# Side-chain preferences at an antibody interface with an HMA domain

The target was an HMA domain-containing protein from Coriobacteriales.

Target sequence: MKYIIKTEGLMCGHCDASVETELLKVAGVTDADADHETQTVEVETSEAVDTNLLAQAVHAAGEKFHALSVTEA

Starting antibody Fv: VH: QVQLVQSGAEVKKPGSSVKVSCKASGYTINNHVIHWVRQAPGQGLEWMGEIPVEFGITDYNQRFKGRVTITADESTSTAYMELSSLRSEDTAVYYCARILSNRSLALSIWGQGTLVTVSS VL: DIVMTQTPLSLSVTPGQPASISCRSSQSLVDFDGNIFLHWYLQKPGQSPQLLIYEGSNRESGVPDRFSGSGSGTDFTLKISRVEAEDVGVYYCMQSFDDPYTFGQGTKLEIK

This is the structural model for those sequences.
Amino acid sequence: MKYIIKTEGLMCGHCDASVETELLKVAGVTDADADHETQTVEVETSEAVDTNLLAQAVHAAGEKFHALSVTEA
Amino acid sequence: QVQLVQSGAEVKKPGSSVKVSCKASGYTINNHVIHWVRQAPGQGLEWMGEIPVEFGITDYNQRFKGRVTITADESTSTAYMELSSLRSEDTAVYYCARILSNRSLALSIWGQGTLVTVSS
Amino acid sequence: DIVMTQTPLSLSVTPGQPASISCRSSQSLVDFDGNIFLHWYLQKPGQSPQLLIYEGSNRESGVPDRFSGSGSGTDFTLKISRVEAEDVGVYYCMQSFDDPYTFGQGTKLEIK
């Protein structure tokens, strides 16, 4: 499955990498591609994932990082 | 036009609580982060915390030691800040504010402010 | 917490003359990619703060070009090339680099 996360607060490539790392810790997540220039994260999963867990992972990567919305693509 | 409209001024006794509202006009707040900042009379600005409205994962300035609660109601496009165990030094104007997404977290849009007076 | 120190705390300026306000932070406000997390606000008497300058040097829409921001690292400056009566109020710098966000003490600008 594919999810699109709209974010706020990602400002650099290091931010992108940190968000990707935290998202890969979520069960069912197989790939994550964060892009601070567009404030989006593309997430691929092997199964349906609770969107609250995706939002929590984004925030766990940094206090100023927030998931604004998560939509299934 | 984008506006944040706050609830009216309040007078409170020490030890009570106050809940200030902040409503978006001209858009929904669902995909935004709402911040709260206060200003005591004749003093500077103090950040209190923030809430991403959709998921509600709040952050607080530890200076308030669990006395502040920030919430949001998506259905009414309204955020709330509640401050408990009020003291006279909590007399201040309370502002809500938000970021425009392309500005390094600058607080760009501010509510009109809500005066809370705590007097014994 | 990142401490923000403004100088001067008060400034009295003849109309048409320049003004300069300094803001110093207790640690760098610049990330690895060169993004600057320092912003300037004006609070006119009886009003909410309004954003003047974001990211150190970028003018907010509607802000006159007599306002300019410069600096990097820990030292930042707001300049007004020709002060006008409408510029009266208190100027604040703010950092958004780290939680909690913090403000300078403010610089009160008056016309003499």

All structures and effects on binding described here came from a predictive model, not from experiments.

## The heavy-chain loops and their light-chain neighbours

The first design carried H:E50L/H:E54W in CDR-H2 (H: and L: mark the antibody's heavy and light chains, target residues have no prefix, and each chain is numbered sequentially). H:E50 had rested against H66 and hydrogen-bonded to it, while H:E54 lay against L68. Relative to the starting antibody, which was the initial template, the predicted effect was negative. The model found no reliable pose. Leucine cannot reproduce the hydrogen bond, although the bulky tryptophan may equally have been responsible.

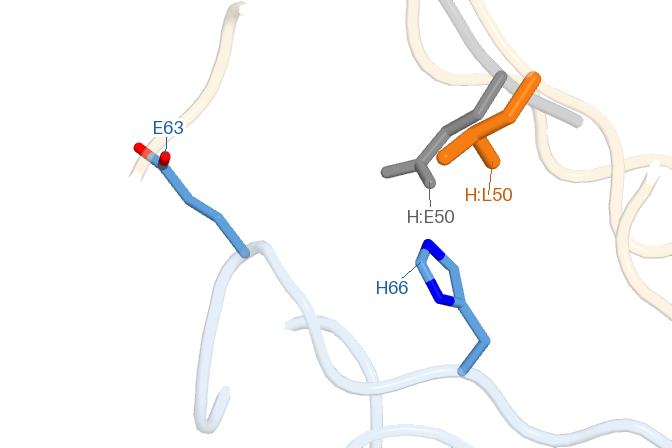
H:E50L is shown near E63 and H66, with the old side chain in gray, the new one in orange and target residues in blue. Dashes in these pictures mark polar contacts in a single prediction; some don't hold up in repeat predictions, and the text doesn't count them.

H:D59N/H:L105V replaced an aspartate hydrogen-bonded to H59 and a CDR-H3 leucine in contact with K64. This design was far less likely to bind, by the model, and its placement was uncertain. Either the lost charge near H59 or the shorter reach toward K64 could have been the cause.

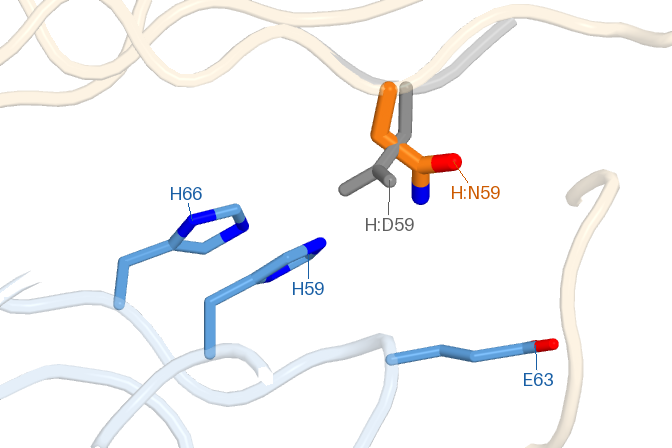
H:D59N is shown with H59, E63 and H66.

In H:I57E/L:D33G, the original isoleucine had covered helix residues A55, Q56 and H59, and the CDR-L1 aspartate had contacted C12 and hydrogen-bonded to the G13 backbone. The pair was predicted to weaken binding, and no dependable complex emerged. Glutamate may have been costly to bury against the helix, while glycine removed the side chain facing C12.

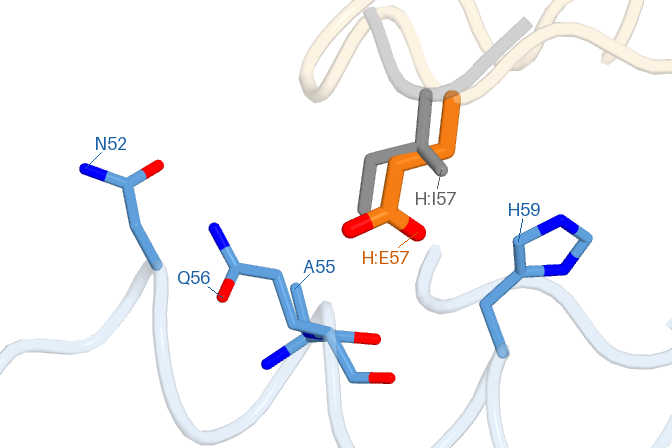
H:I57E is drawn beside N52, A55, Q56 and H59.

The next design combined H:N31F/H:F55L/H:I99N. H:N31 had only grazed L68 and S69, and H:I99 had leaned on E8, but H:F55 had nestled between helix residues T51, N52 and A55 and the strand from A67 to V70. The predicted effect was strongly negative. With no trustworthy pose, one could only infer that leucine underfilled the phenylalanine's site; the other mutations may also have contributed.

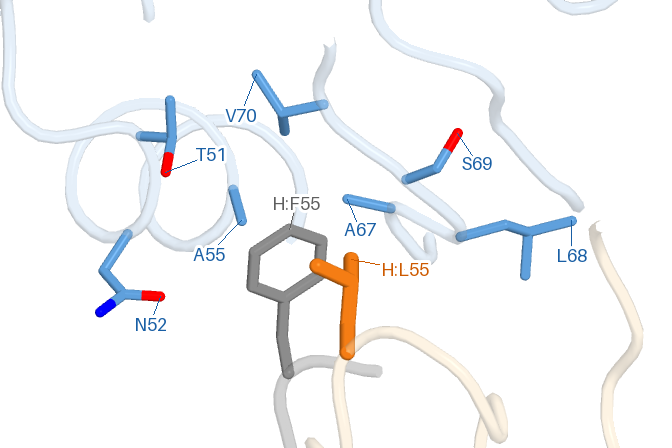
H:F55L is shown among T51, N52, A55 and A67 to V70.

H:F55R/H:I57V altered the same phenylalanine, between helix and strand, together with the isoleucine on A55, Q56 and H59. The design was predicted to bind much more weakly and could not be placed with confidence. Introducing a charge while trimming the neighbouring side chain plausibly disrupted a continuous hydrophobic surface on CDR-H2.

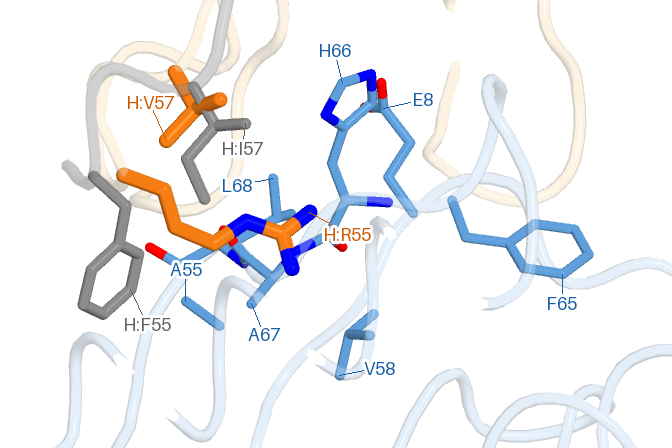
H:F55R/H:I57V is laid onto the template's pose, near A55, V58 and F65 to L68.

H:D59Y changed only the aspartate that hydrogen-bonded to H59. It was predicted to be harmful, leaving the binding mode unresolved. Together with the earlier asparagine variant, this suggested that a short acidic side chain suited the histidine.

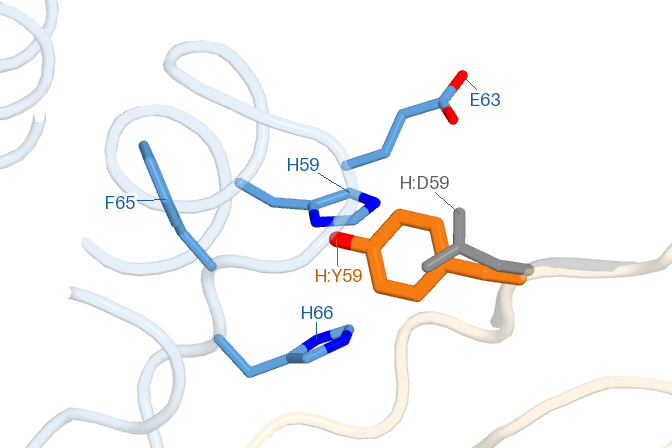
H:D59Y is overlaid on the template's pose, with H59, E63, F65 and H66.

In CDR-L3, L:F97L replaced a residue whose backbone hydrogen-bonded to K64. The mutation was predicted to be harmless but brought no gain, so the template was retained. Leucine made only glancing contact with K64, implying that neither the ring nor that hydrogen bond was essential.

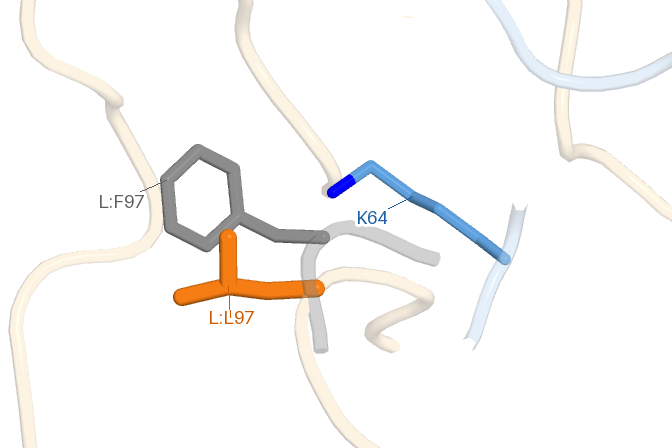
L:F97L is shown next to K64.

H:V33I enlarged the CDR-H1 valine that sat against E8 and H66. This was predicted to weaken binding greatly, and no convincing pose remained. Because isoleucine adds just one methylene group, the site probably had little room to spare.

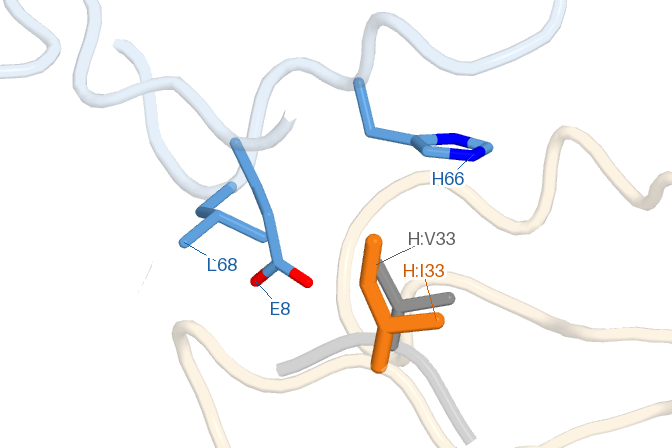
H:V33I is drawn with E8, H66 and L68.

L:D33Y/L:Y101V exchanged the aspartate at C12 and G13 and a CDR-L3 tyrosine that brushed K64. By the model, the design was less likely to bind, and its contacts could not be assigned. Tyrosine may have crowded the region around C12, but its effect was inseparable from that of the valine.

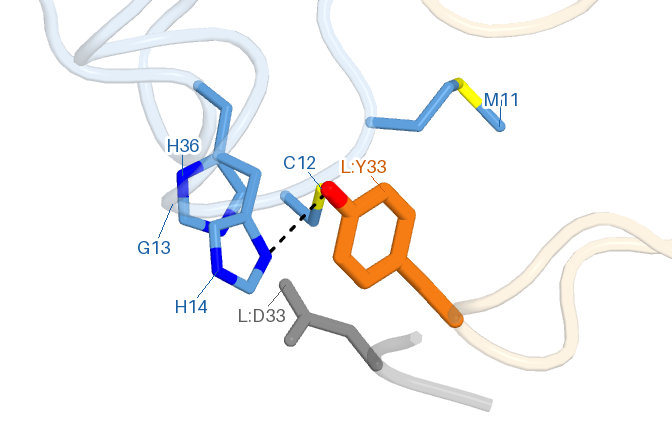
L:D33Y is shown near M11, C12, G13, H14 and H36.

H:P52A removed a CDR-H2 proline that pressed on H66. The predicted effect was positive, and this design became the template. Alanine only skimmed H66 and A67, and H:E50 lost its packing against H66, so the contacts did not explain the gain. Releasing the proline's backbone constraint may have let the loop settle more favorably.

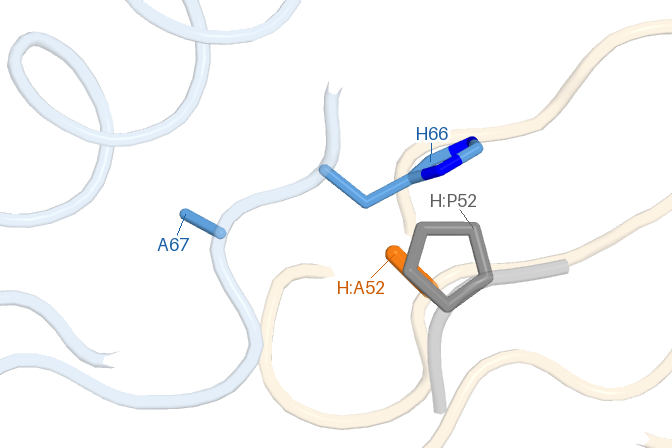
H:P52A is shown beside H66 and A67.

On this template, H:N31W/H:F55T replaced the asparagine at the edge of L68 and S69 and the phenylalanine spanning helix and strand. The combination was predicted to be very harmful and gave no credible complex. Every replacement of H:F55 had thus accompanied a large predicted loss, consistent with a need for its broad aromatic ring, although none was tested alone.

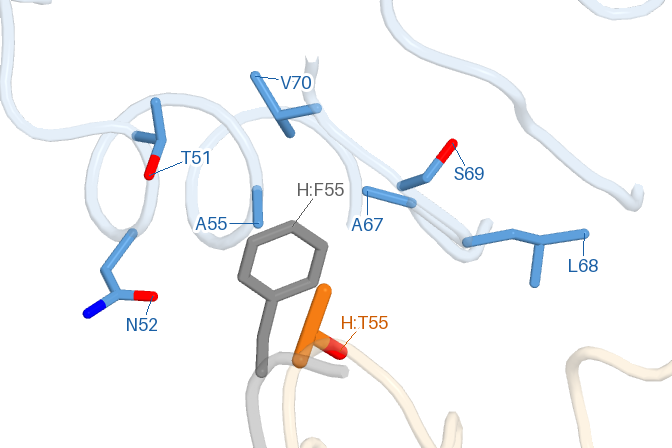
H:F55T is drawn among T51, N52, A55 and A67 to V70.

## The light chain at M11 and K64

L:F37Y/L:S96T/L:Y101D changed a phenylalanine lying against M11 and K64, along with a serine and a tyrosine that scarcely reached K64. The design was predicted to bind much more tightly and was adopted as the template. L:D101 formed a salt bridge with K64, the L:T96 backbone hydrogen-bonded to that lysine, and the unchanged L:D99 gained its own salt bridge to it. L:Y37 stayed on M11, while L:F32 came to rest on H14. Surrounding the positive charge of K64 with oxygen atoms was a likely source of the benefit, though no single mutation could be credited.

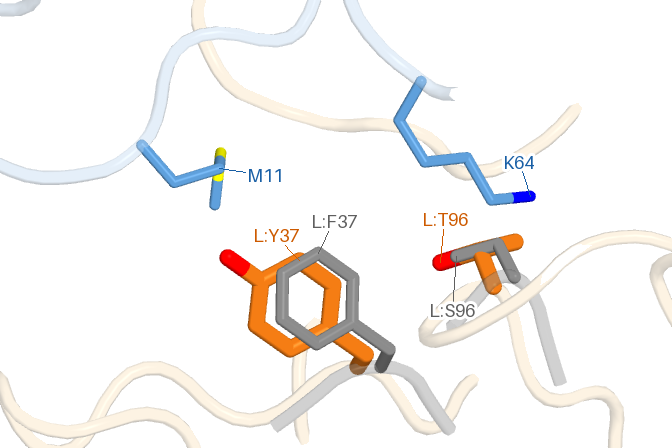
L:F37Y and L:S96T are shown with M11 and K64.

L:D31W/L:N35Y/L:D101Y followed. L:D31 had lightly contacted M11 and C12, L:N35 had lain against M11 and hydrogen-bonded to its backbone, and L:D101 had paired with K64. These mutations were predicted to weaken binding severely. L:W31 now met C12 and C15, L:Y35 preserved the interactions with M11, and L:Y37 gained contact with K64. However, K64 lost its salt bridges to L:D101 and L:D99 and its hydrogen bond to L:T96. The added packing apparently could not replace this polar network, although the new CDR-L1 aromatics might have carried costs of their own.

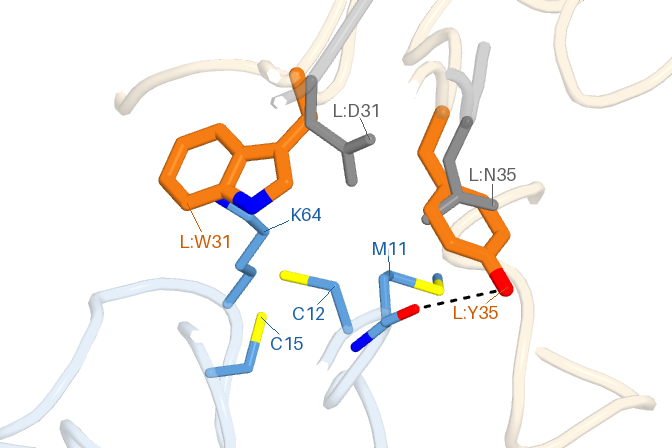
L:N35Y and L:D31W are drawn with M11, C12, C15 and K64.

## CDR-H3 and the helix-facing side of CDR-H2

H:N102P placed proline at a CDR-H3 position that had grazed G9 and Q39. The predicted effect was neutral, and the mutation was not kept. Proline packed against E8 and made a main-chain hydrogen bond with the G9 backbone, and H:R103 settled on Q39, but L:F32 lost its packing on H14. These changes may have offset one another.

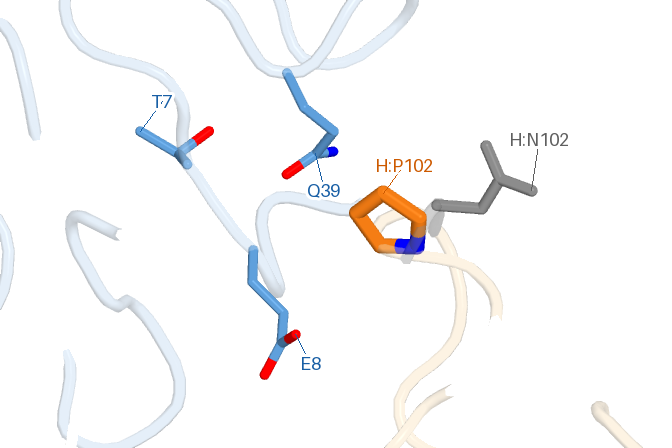
H:N102P is shown near T7, E8 and Q39.

H:I57H altered only the isoleucine covering A55, Q56 and H59. The model rated this design much less likely to bind. Histidine retained packing with H59 alone, and the hydrogen bond from H:D59 to H59 disappeared. The helix appeared to favor a nonpolar side chain of isoleucine's size, an interpretation also compatible with the glutamate and valine variants.

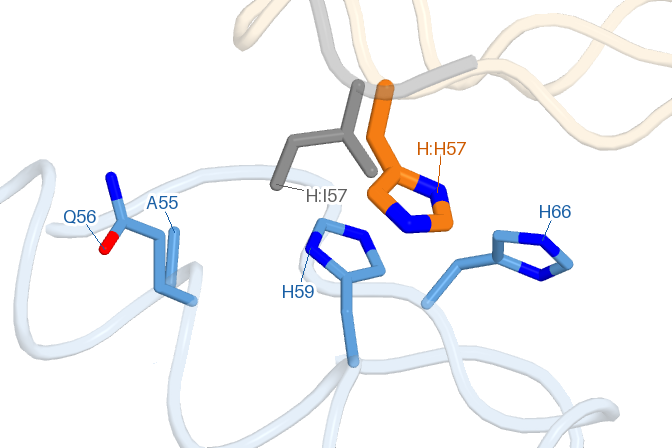
H:I57H is drawn with A55, Q56, H59 and H66.

H:R103V replaced an arginine in marginal contact with M11, H36 and Q39. Predicted binding was essentially unchanged, and the template stayed in place. Valine loosely approached the same residues and E37, while the packing of L:F32 on H14 was again lost. Neither the arginine nor that packing seemed critical in this background.

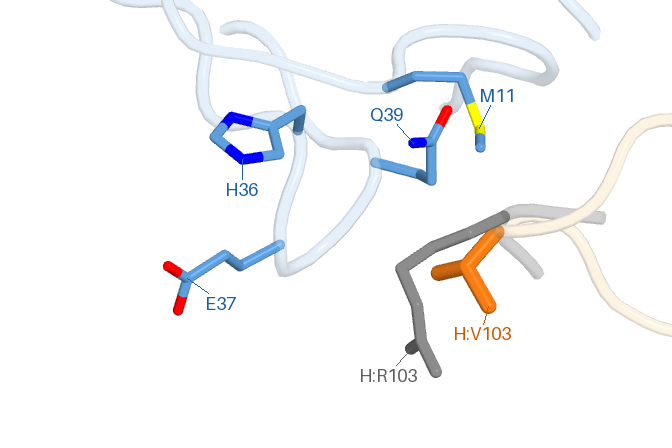
H:R103V is shown among M11, H36, E37 and Q39.

## The CDR3 loops near E63, K64 and Q39

L:D98Q/L:D99N neutralized adjacent CDR-L3 aspartates. L:D98 had only brushed K64, whereas L:D99 had formed a salt bridge with it and had met E63 through packing and a backbone hydrogen bond, bringing like charges close together. The pair was predicted to be helpful and was carried into the template. L:N99 kept the packing and backbone bond with E63 and hydrogen-bonded to K64, L:Q98 remained peripheral, and H:E50 regained its packing on H66. The amides probably relieved repulsion from E63, while L:D101 still supplied a countercharge for K64.

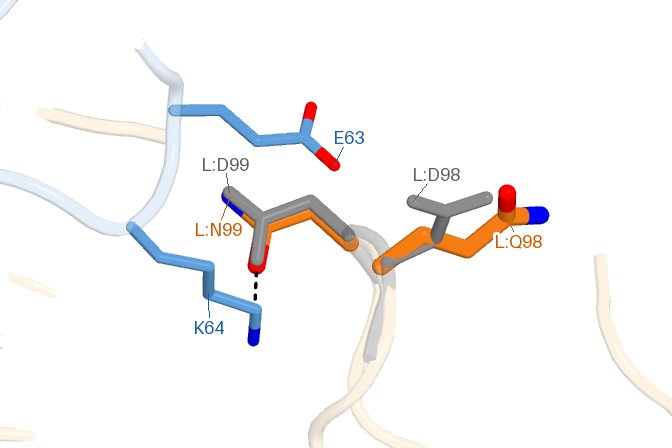
L:D98Q/L:D99N is shown beside E63 and K64.

H:N102P was then tested on this template, where the asparagine had no persistent contact with the target. It was predicted to leave binding about the same and was not adopted. Proline merely skimmed Q39, and H:E50 lost its packing on H66. The earlier contacts with E8 and G9 did not recur, suggesting that this position contributed little with either residue.

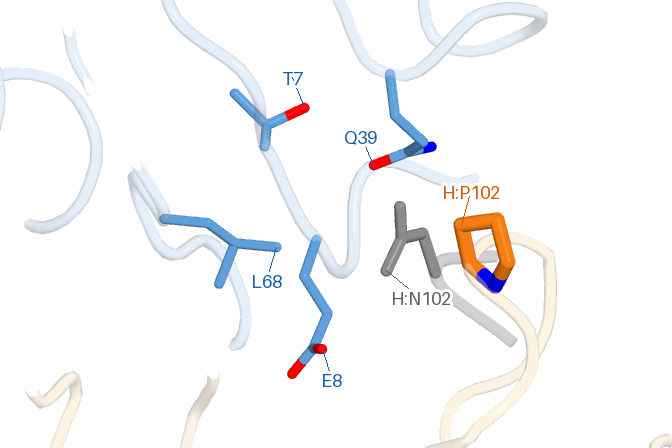
H:N102P is drawn with T7, E8, Q39 and L68.

## The interface as a whole

The best design carried H:P52A/L:F37Y/L:S96T/L:D98Q/L:D99N/L:Y101D. It was predicted to bind much more tightly than the starting antibody, and its interface was modelled with confidence.

Its sequence was: VH: QVQLVQSGAEVKKPGSSVKVSCKASGYTINNHVIHWVRQAPGQGLEWMGEIAVEFGITDYNQRFKGRVTITADESTSTAYMELSSLRSEDTAVYYCARILSNRSLALSIWGQGTLVTVSS VL: DIVMTQTPLSLSVTPGQPASISCRSSQSLVDFDGNIYLHWYLQKPGQSPQLLIYEGSNRESGVPDRFSGSGSGTDFTLKISRVEAEDVGVYYCMQTFQNPDTFGQGTKLEIK

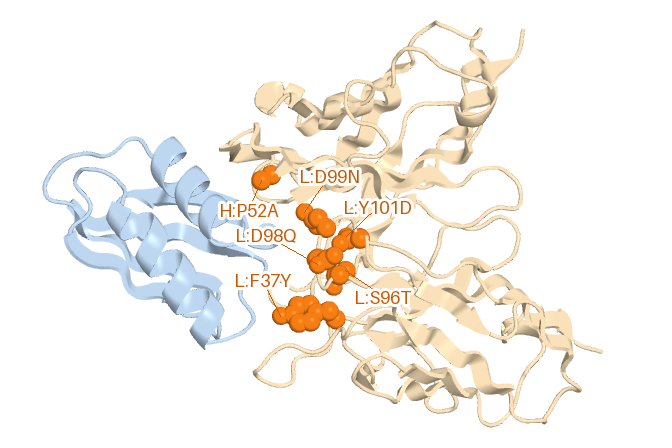
The whole final complex is shown with the target in pale blue, the antibody in pale orange and the side chains that differ from the start as orange spheres.

On the heavy chain, the predictions favored an aromatic ring at H:F55 between the target's helix and strand, an aliphatic H:I57 along the helix, and a compact H:V33 against E8 and H66. Acidic H:E50 and H:D59 supplied hydrogen bonds to H66 and H59, and H:A52 was preferred to proline. H:I99 and H:L105 provided nonpolar packing on E8 and K64, although they, like H:E50 and H:F55, were changed only in combination. H:R103 formed a salt bridge with E37 in the best design but had earlier tolerated valine.

On the light chain, the predictions favored a polar setting for K64, formed by the L:D101 carboxylate, the L:T96 backbone and a neutral amide at L:N99, with L:N35, L:Y37 and L:D33 covering M11 and C12. They argued against enlarging H:V33, making H:F55 or H:I57 smaller or more polar, removing the acids beside H59 and H66, placing negative charge next to E63, and trading the network around K64 for aromatic bulk.